# Fitting a minibinder to a bacterial TLP18.3/Psb32/MOLO-1 protein

How can one small protein cover both greasy and charged ground? This largely helical site, on a bacterial TLP18.3/Psb32/MOLO-1 phosphatase superfamily protein, mixes leucines and aromatic rings with arginines and glutamates. A partner must bury the former without depriving the latter of water or polar neighbours.

Target sequence, possibly a single domain: MEWSVRQGAPAELWQALVREAAARVGEPLDEPRESYLVFVLLRHQRDEQLLARTQALEWLHAQALPGSERSDALRDVGDRCLLIAGLYPGLAERRRVSVDYFIELGRGAYLGVAEAGRSGYATLFERLAGSYRELVRTLRAVRREAAFDLLEPASAARH

Starting binder, 94 residues: MDKKLLEKLKMYLLALKGVVFEGVEDEEKKFKKIMKKIKKELDSGKISKEAKKIVEKELDSVKKEIEKDPEIDEDIIKIVEKAIKEIKKILKKA

Computed backbone of the complex, before any changes:
Amino acid sequence: MEWSVRQGAPAELWQALVREAAARVGEPLDEPRESYLVFVLLRHQRDEQLLARTQALEWLHAQALPGSERSDALRDVGDRCLLIAGLYPGLAERRRVSVDYFIELGRGAYLGVAEAGRSGYATLFERLAGSYRELVRTLRAVRREAAFDLLEPASAARH
Amino acid sequence: MDKKLLEKLKMYLLALKGVVFEGVEDEEKKFKKIMKKIKKELDSGKISKEAKKIVEKELDSVKKEIEKDPEIDEDIIKIVEKAIKEIKKILKKA
Repeated sequence: MEWSVRQGAPAELWQALVREAAARVGEPLDEPRESYLVFVLLRHQRDEQLLARTQALEWLHAQALPGSERSDALRDVGDRCLLIAGLYPGLAERRRVSVDYFIELGRGAYLGVAEAGRSGYATLFERLAGSYRELVRTLRAVRREAAFDLLEPASAARH
Repeated sequence: MDKKLLEKLKMYLLALKGVVFEGVEDEEKKFKKIMKKIKKELDSGKISKEAKKIVEKELDSVKKEIEKDPEIDEDIIKIVEKAIKEIKKILKKA
């Protein structure tokens, strides 16, 4: 039960999987978006909060936060919805919502990051939001090729 | 413009679905809070007729999903129906 905390896939593996998956779905990623997606995978592959939190409530809470705290909270919502919709779509069924619900929530969260951000950061998140469904399709293709054990949250074993 | 307002309203409507369907604590309180914010945005906003129709369609979709779900309390259904009726009155004034 400790595999997910200490045995995460190395960055080179994720980068190769992401790049190949993006090409296979016909939507190759530019370097900034590819790097960001790899970063999200590395950062969140051990994220126990992915299953524990209602992302809609996190989005609502973020609306009351100031400055960079709000941007960070919105980014986290966008990241988690991306992972749910791409790698863990069964969570939508367990939460009695659709995959599209998470896609729209995460896209809107990234737009919120872009609205508050400065030039380069805002541009990145506008592009991430605008291609959110493409990112989800890329993650779905990654999921098909990767071992499912590497993608399961540490605390969840039931369906 | 109304693109930013419409996006914010859509996000609040998504949050309504999350509160009702994902089984959060104090769901009635959180639902009422979100509905108050939606009303405030619609009252203050310069929203196009097209955007108002989109919001109304989304509200109708949420209502239908809630009404057919047997696990949702009748108290929540009544609150949703009342709130949707009030928002639709605001939308007609446009």

Every structure and effect here is computed, and no binding was measured. Each step edits the binder and is compared with the reference, the best design so far.

## Helix 1 and the target's arginine loop

What follows from p.Met11Leu/p.Glu22Asp, both in helix 1? Computed binding goes down. Leu11 keeps the target's Trp59 and Gly108 but misses its Leu105. Asp22 retains the salt bridge to target Arg95 and meets Val97, but loses Thr54 and the hydrogen bond to Tyr101. The pose also shifts. Shorter reach may be costly at either position.

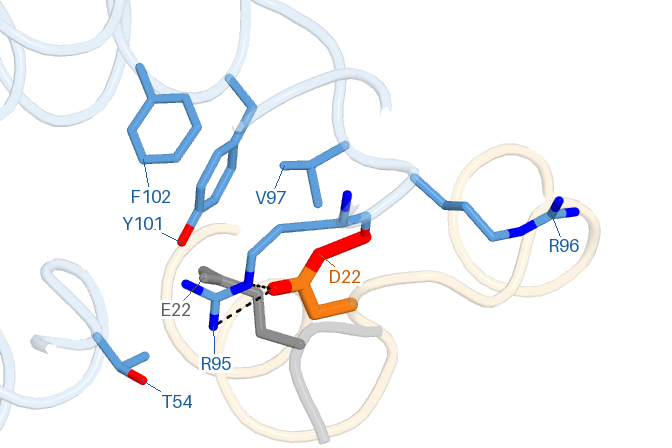
The p.Glu22Asp edit near Thr54, Arg95 and Tyr101, with the old side chain gray, the new one orange and target residues blue. The close-ups each come from a single predicted structure, whose polar contacts are dashed; the text goes by what most predictions agree on, which may be fewer bonds.

How does p.Phe21Lys/p.Glu22Gln compare? Predicted affinity increases, and this becomes the reference. Phe21 only grazed the target's Arg95–Val97 stretch, whereas Lys21 hydrogen-bonds to the Arg96 backbone, despite the nearby like charge. Gln22 rests against target Arg95, giving up the glutamate's salt bridge and its Thr54 and Tyr101 contacts. A polar residue may suit position 21 better than a barely used ring, although the edits are not separated.

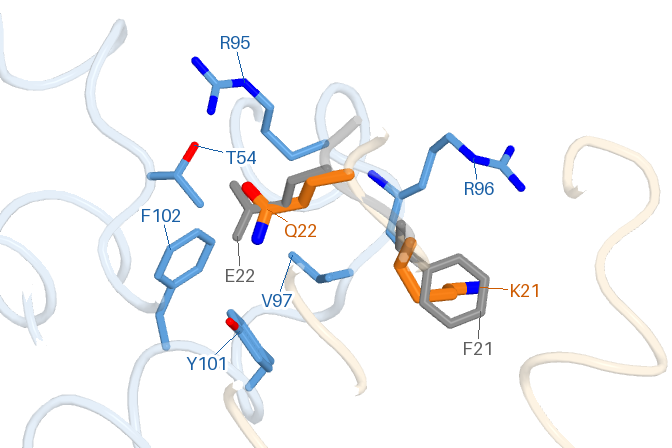
The p.Phe21Lys/p.Glu22Gln edits beside target Arg95, Arg96 and Tyr101.

What about p.Lys21Phe/p.Lys52Arg? The modelled interaction gets weaker. The restored phenylalanine lies against target Arg96 but has no side-chain donor for its backbone. Position 52, in helix 3, has no lasting target contact in either form, so the ring is the likelier cause.

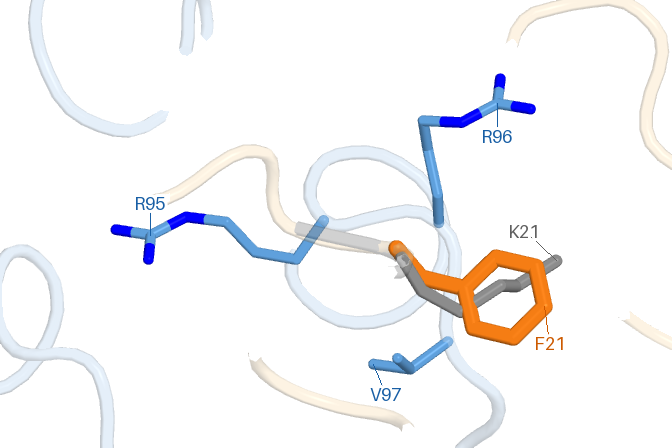
The p.Lys21Phe edit beside target Arg95, Arg96 and Val97.

What happens with p.Ala15Gly/p.Asp69Asn/p.Glu71Pro/p.Ile72Trp, spanning helix 1 and a loop? Computed binding falls. The binder's loop lets go of target Arg96, losing the Asp69 salt bridge, the Glu71 packing and a faint Ile72 contact. Gly15, like alanine, just brushes target Ala56. Removing acids near an arginine could matter, as could glycine's tendency to loosen helices.

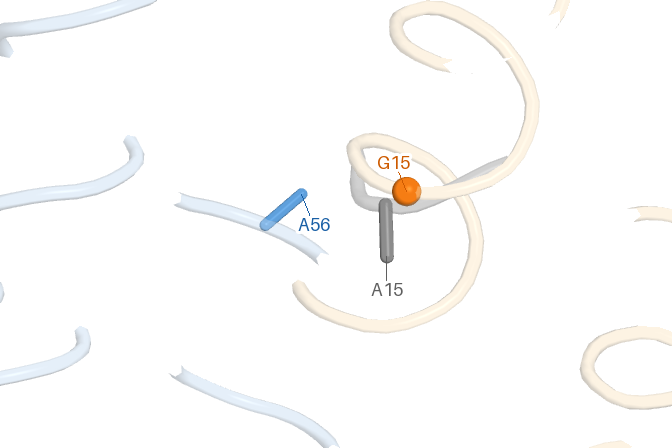
The p.Ala15Gly edit opposite target Ala56.

## The hydrophobic face and its surroundings

What does p.Met11Ile do alone? Predicted affinity decreases sharply. Like leucine, isoleucine touches the target's Trp59 and Gly108 but not its Leu105. The binder's Lys21 also loses its hydrogen bond. Methionine's long, flexible chain appears to span a space that these branched residues cannot.

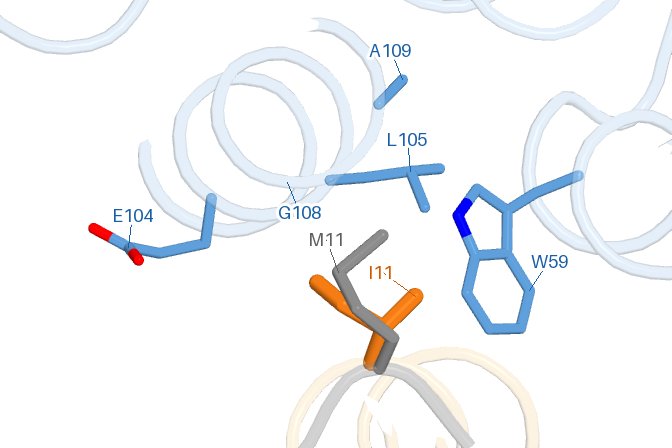
The p.Met11Ile edit among target Trp59, Leu105 and Gly108.

How does helix 1 take p.Leu14Met/p.Ala15Ser? The modelled interaction becomes much weaker. Met14 keeps leucine's packing on target Tyr101 and Glu104 and adds a backbone hydrogen bond to Tyr101. Ser15 skims target Ala56 and Trp59. These contacts do not explain the drop, though a hydroxyl may be unwelcome on such a nonpolar surface.

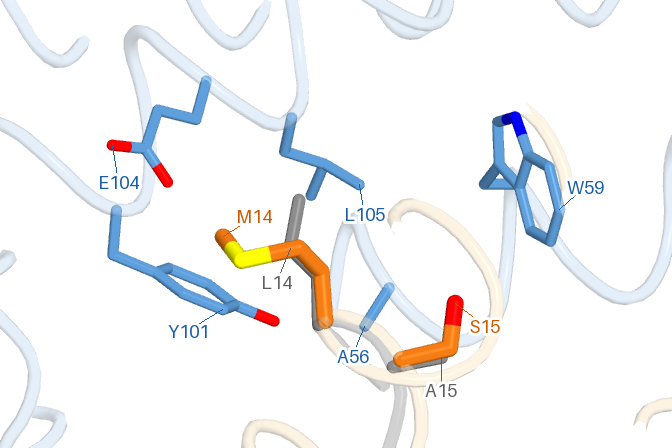
The p.Leu14Met/p.Ala15Ser edits near target Ala56, Trp59, Tyr101 and Glu104.

What comes of p.Val24Phe/p.Lys30Arg/p.Asp69Gln/p.Glu71Trp, in two loops and helix 2? Computed binding goes down. None of the new residues holds on to the target, whereas Val24 had covered its Thr54 and Leu57, Lys30 its Leu57, and the two acids its Arg96. Extra bulk buys no packing here, but no single edit can be blamed.

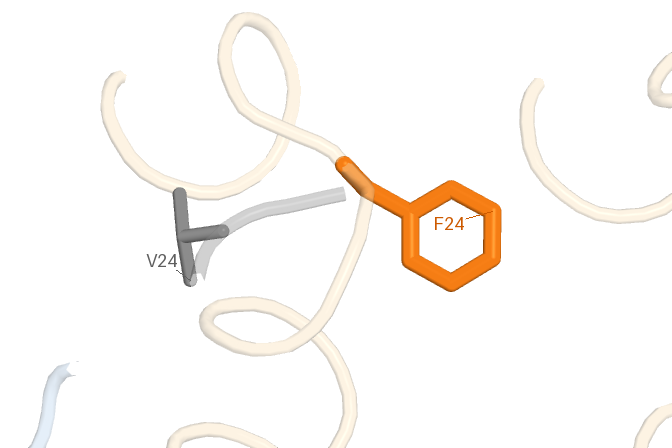
The p.Val24Phe edit, with the old binder laid onto the new pose and no target residue close enough to draw.

And p.Met11Phe/p.Lys21Phe/p.Gln22Glu/p.Glu58Phe? Predicted affinity plunges. The complex has no reliable arrangement, so new contacts cannot be read. Positions 21 and 22 simply return to their starting residues, which casts suspicion on a rigid ring replacing Met11 against target Trp59 and Leu105. Phe58, at a helix 3 position that had no stable target contact, might also contribute.

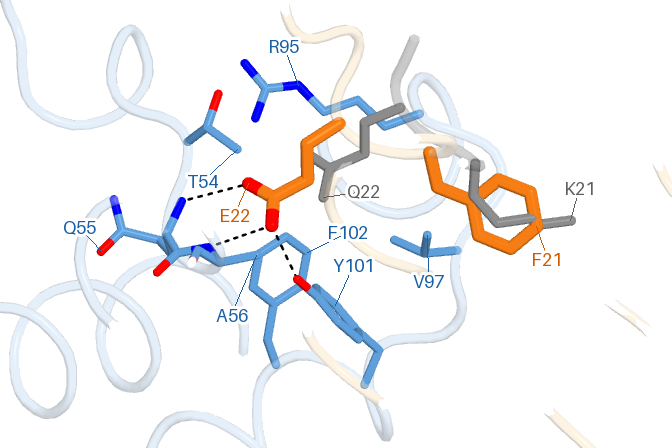
The p.Lys21Phe/p.Gln22Glu edits near target Thr54, Arg95, Val97 and Tyr101.

Does p.Leu6Lys, early in helix 1, make a difference? The modelled interaction weakens. Neither residue engages the target steadily, yet contacts rearrange elsewhere: the binder's Lys21, Gln22 and Val24 lose their links to target Arg96, Arg95 and Thr54, respectively. Leu6 may help support the binder's own fold.

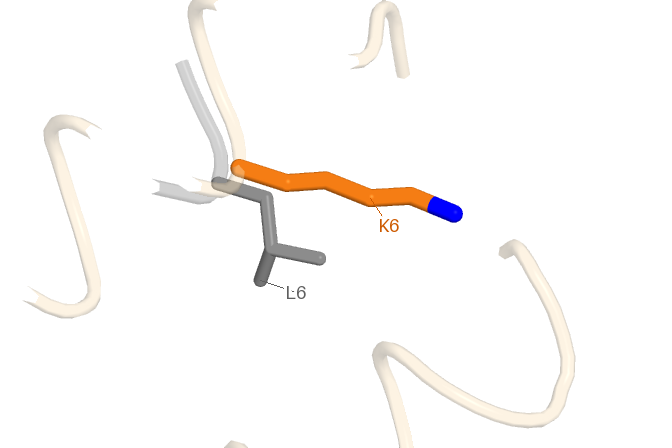
The p.Leu6Lys edit, with no target residue near enough to show.

Where does p.Tyr12Ile/p.Lys30Asn lead? Computed binding drops. Tyr12 covered both Trp59 and Leu60 of the target, while Ile12 reaches only Trp59. Asn30 preserves the contact with target Leu57, so losing the broad aromatic surface is the more visible cost.

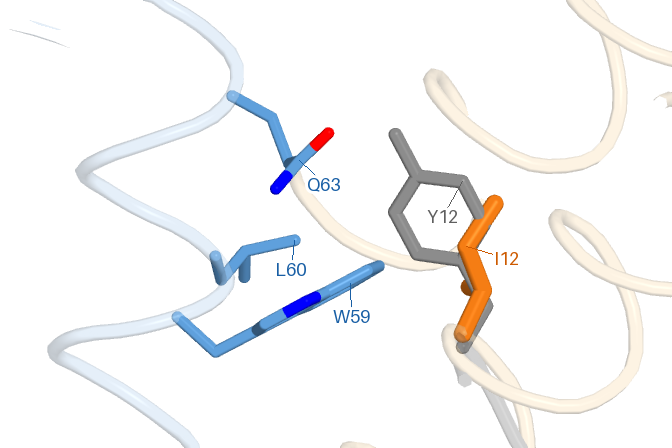
The p.Tyr12Ile edit facing target Trp59, Leu60 and Gln63.

What is the effect of p.Met11Asn/p.Gln22Tyr/p.Asp69Glu/p.Glu71Trp? Predicted affinity decreases steeply, and no dependable binding geometry emerges. A short, polar asparagine seems ill suited to Met11's place against target Trp59 and Leu105. However, the other edits all alter residues that met target Arg95 or Arg96, leaving the cause open.

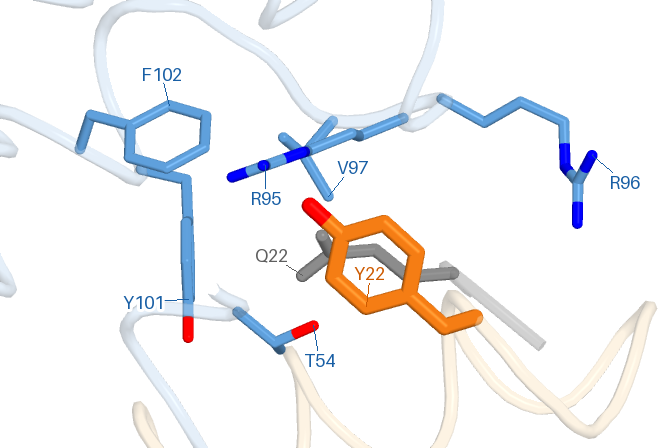
The p.Gln22Tyr edit near target Thr54, Arg95 and Tyr101.

## Helix 2 and the target's leucine patch

What does p.Ser44Lys change in helix 2? Computed binding stays about level, and the reference is kept. Neither side chain has a persistent target contact. The hydrogen bond from binder Lys21 to target Arg96 disappears, suggesting that this bond is dispensable.

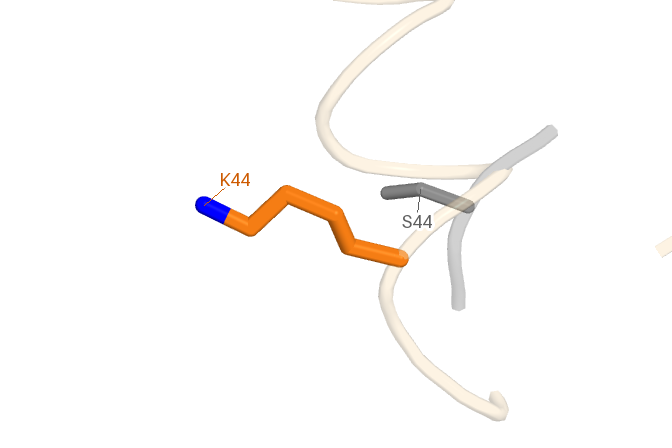
The p.Ser44Lys edit, with no target residue in drawing range.

How does p.Tyr12Glu fare by itself? The modelled interaction gets weaker. Glutamate, like isoleucine, keeps target Trp59 and loses Leu60, and a new contact from binder Ala15 to that leucine does not compensate. Since a nonpolar and a charged replacement share this loss, tyrosine's size and flat ring probably matter.

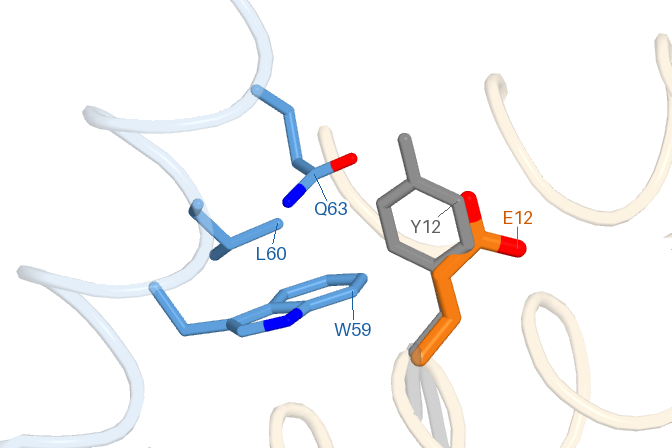
The p.Tyr12Glu edit opposite target Trp59, Leu60 and Gln63.

What about p.Lys30Gln? Predicted affinity increases, making this the reference. Both side chains lie against target Leu57, and a neutral amide may sit there more comfortably than a charge. Elsewhere, binder Lys88 gains a salt bridge to target Glu104, and binder Leu14 a backbone hydrogen bond to target Tyr101. The binder's Lys21, Asp69 and Glu71 lose interactions with target Arg96, so the contacts give no simple explanation.

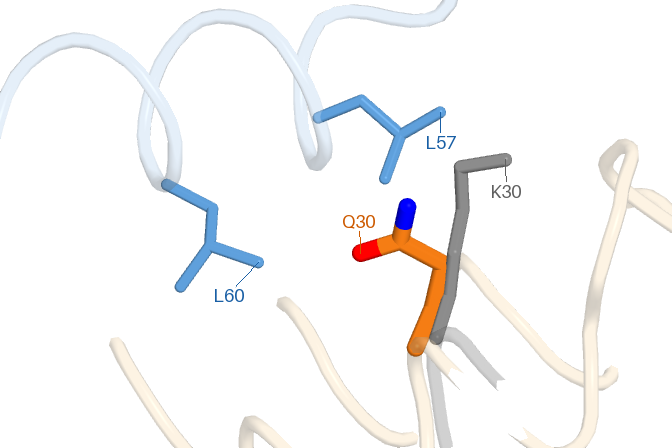
The p.Lys30Gln edit beside target Leu57 and Leu60.

What results from p.Leu13Val/p.Val19Leu/p.Lys33Ile/p.Lys37Gly, across helices 1 and 2? Computed binding goes up, and these edits are kept. Val19 only grazed target Leu57, whereas the longer Leu19 nestles against both Ala56 and Leu57. Ile33 replaces a charged side chain with a nonpolar one on target Leu60. Positions 13 and 37 remain without steady target contacts. The binder's Gln30 now hydrogen-bonds to target His61, and its Lys8 and Ala15 meet target Trp59. Better hydrophobic coverage is a plausible reason, though no edit is isolated.

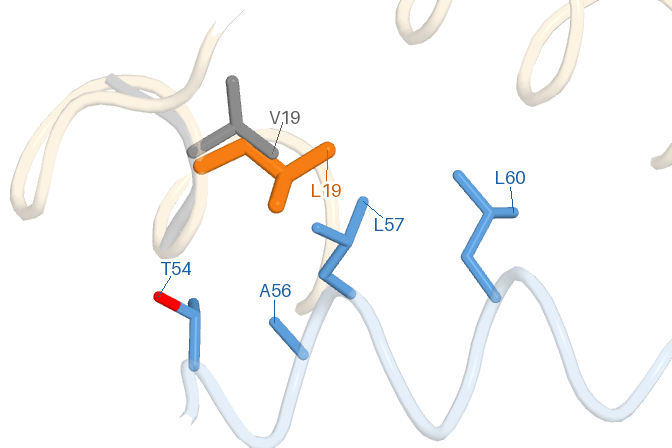
The p.Val19Leu edit near target Ala56, Leu57 and Leu60.

## The assembled interface

That design is the best overall, with a confidently modelled interface and far stronger predicted binding than the start. It carries p.Leu13Val/p.Val19Leu/p.Phe21Lys/p.Glu22Gln/p.Lys30Gln/p.Lys33Ile/p.Lys37Gly.

Final binder: MDKKLLEKLKMYVLALKGLVKQGVEDEEKQFKIIMKGIKKELDSGKISKEAKKIVEKELDSVKKEIEKDPEIDEDIIKIVEKAIKEIKKILKKA

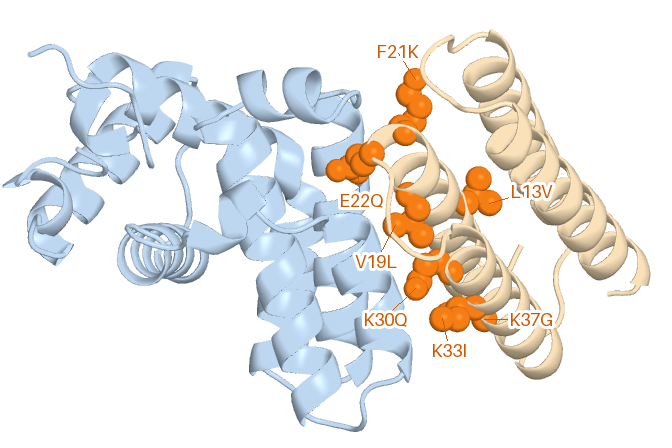
The whole final complex, with the target pale blue, the binder pale orange and side chains that differ from the start as orange spheres.

## What this target wants

The predictions favor a hydrophobic centre of well-matched shapes. Binder position 11 suits methionine, spanning target Trp59, Leu105 and Gly108, and position 12 suits tyrosine, covering target Trp59 and Leu60. The best model also keeps Leu14 against the target's Tyr101, Glu104 and Leu105, and a small Ala15 against its Trp59. The binder's Leu19, Ile33 and Ile34 cover the target's Ala56, Leu57 and Leu60 patch, with binder Val24 on target Thr54.

Around this centre, the predictions favor polar residues: neutral glutamine at binder position 30, and Lys21 paired with Gln22 beside the target's arginine loop. In the final model, binder Glu7 and Asp69 form salt bridges to target Arg107 and Arg96, respectively, and binder Glu71 rests on Arg96.

The models argue against branched replacements for the binder's Met11, smaller residues for its Tyr12, and lysine for its Leu6, even though that position has no steady target contact. Phenylalanine at 21, Met14 combined with Ser15, and removal of the loop acids also warrant caution, although each lowered predicted binding only as part of a group of edits.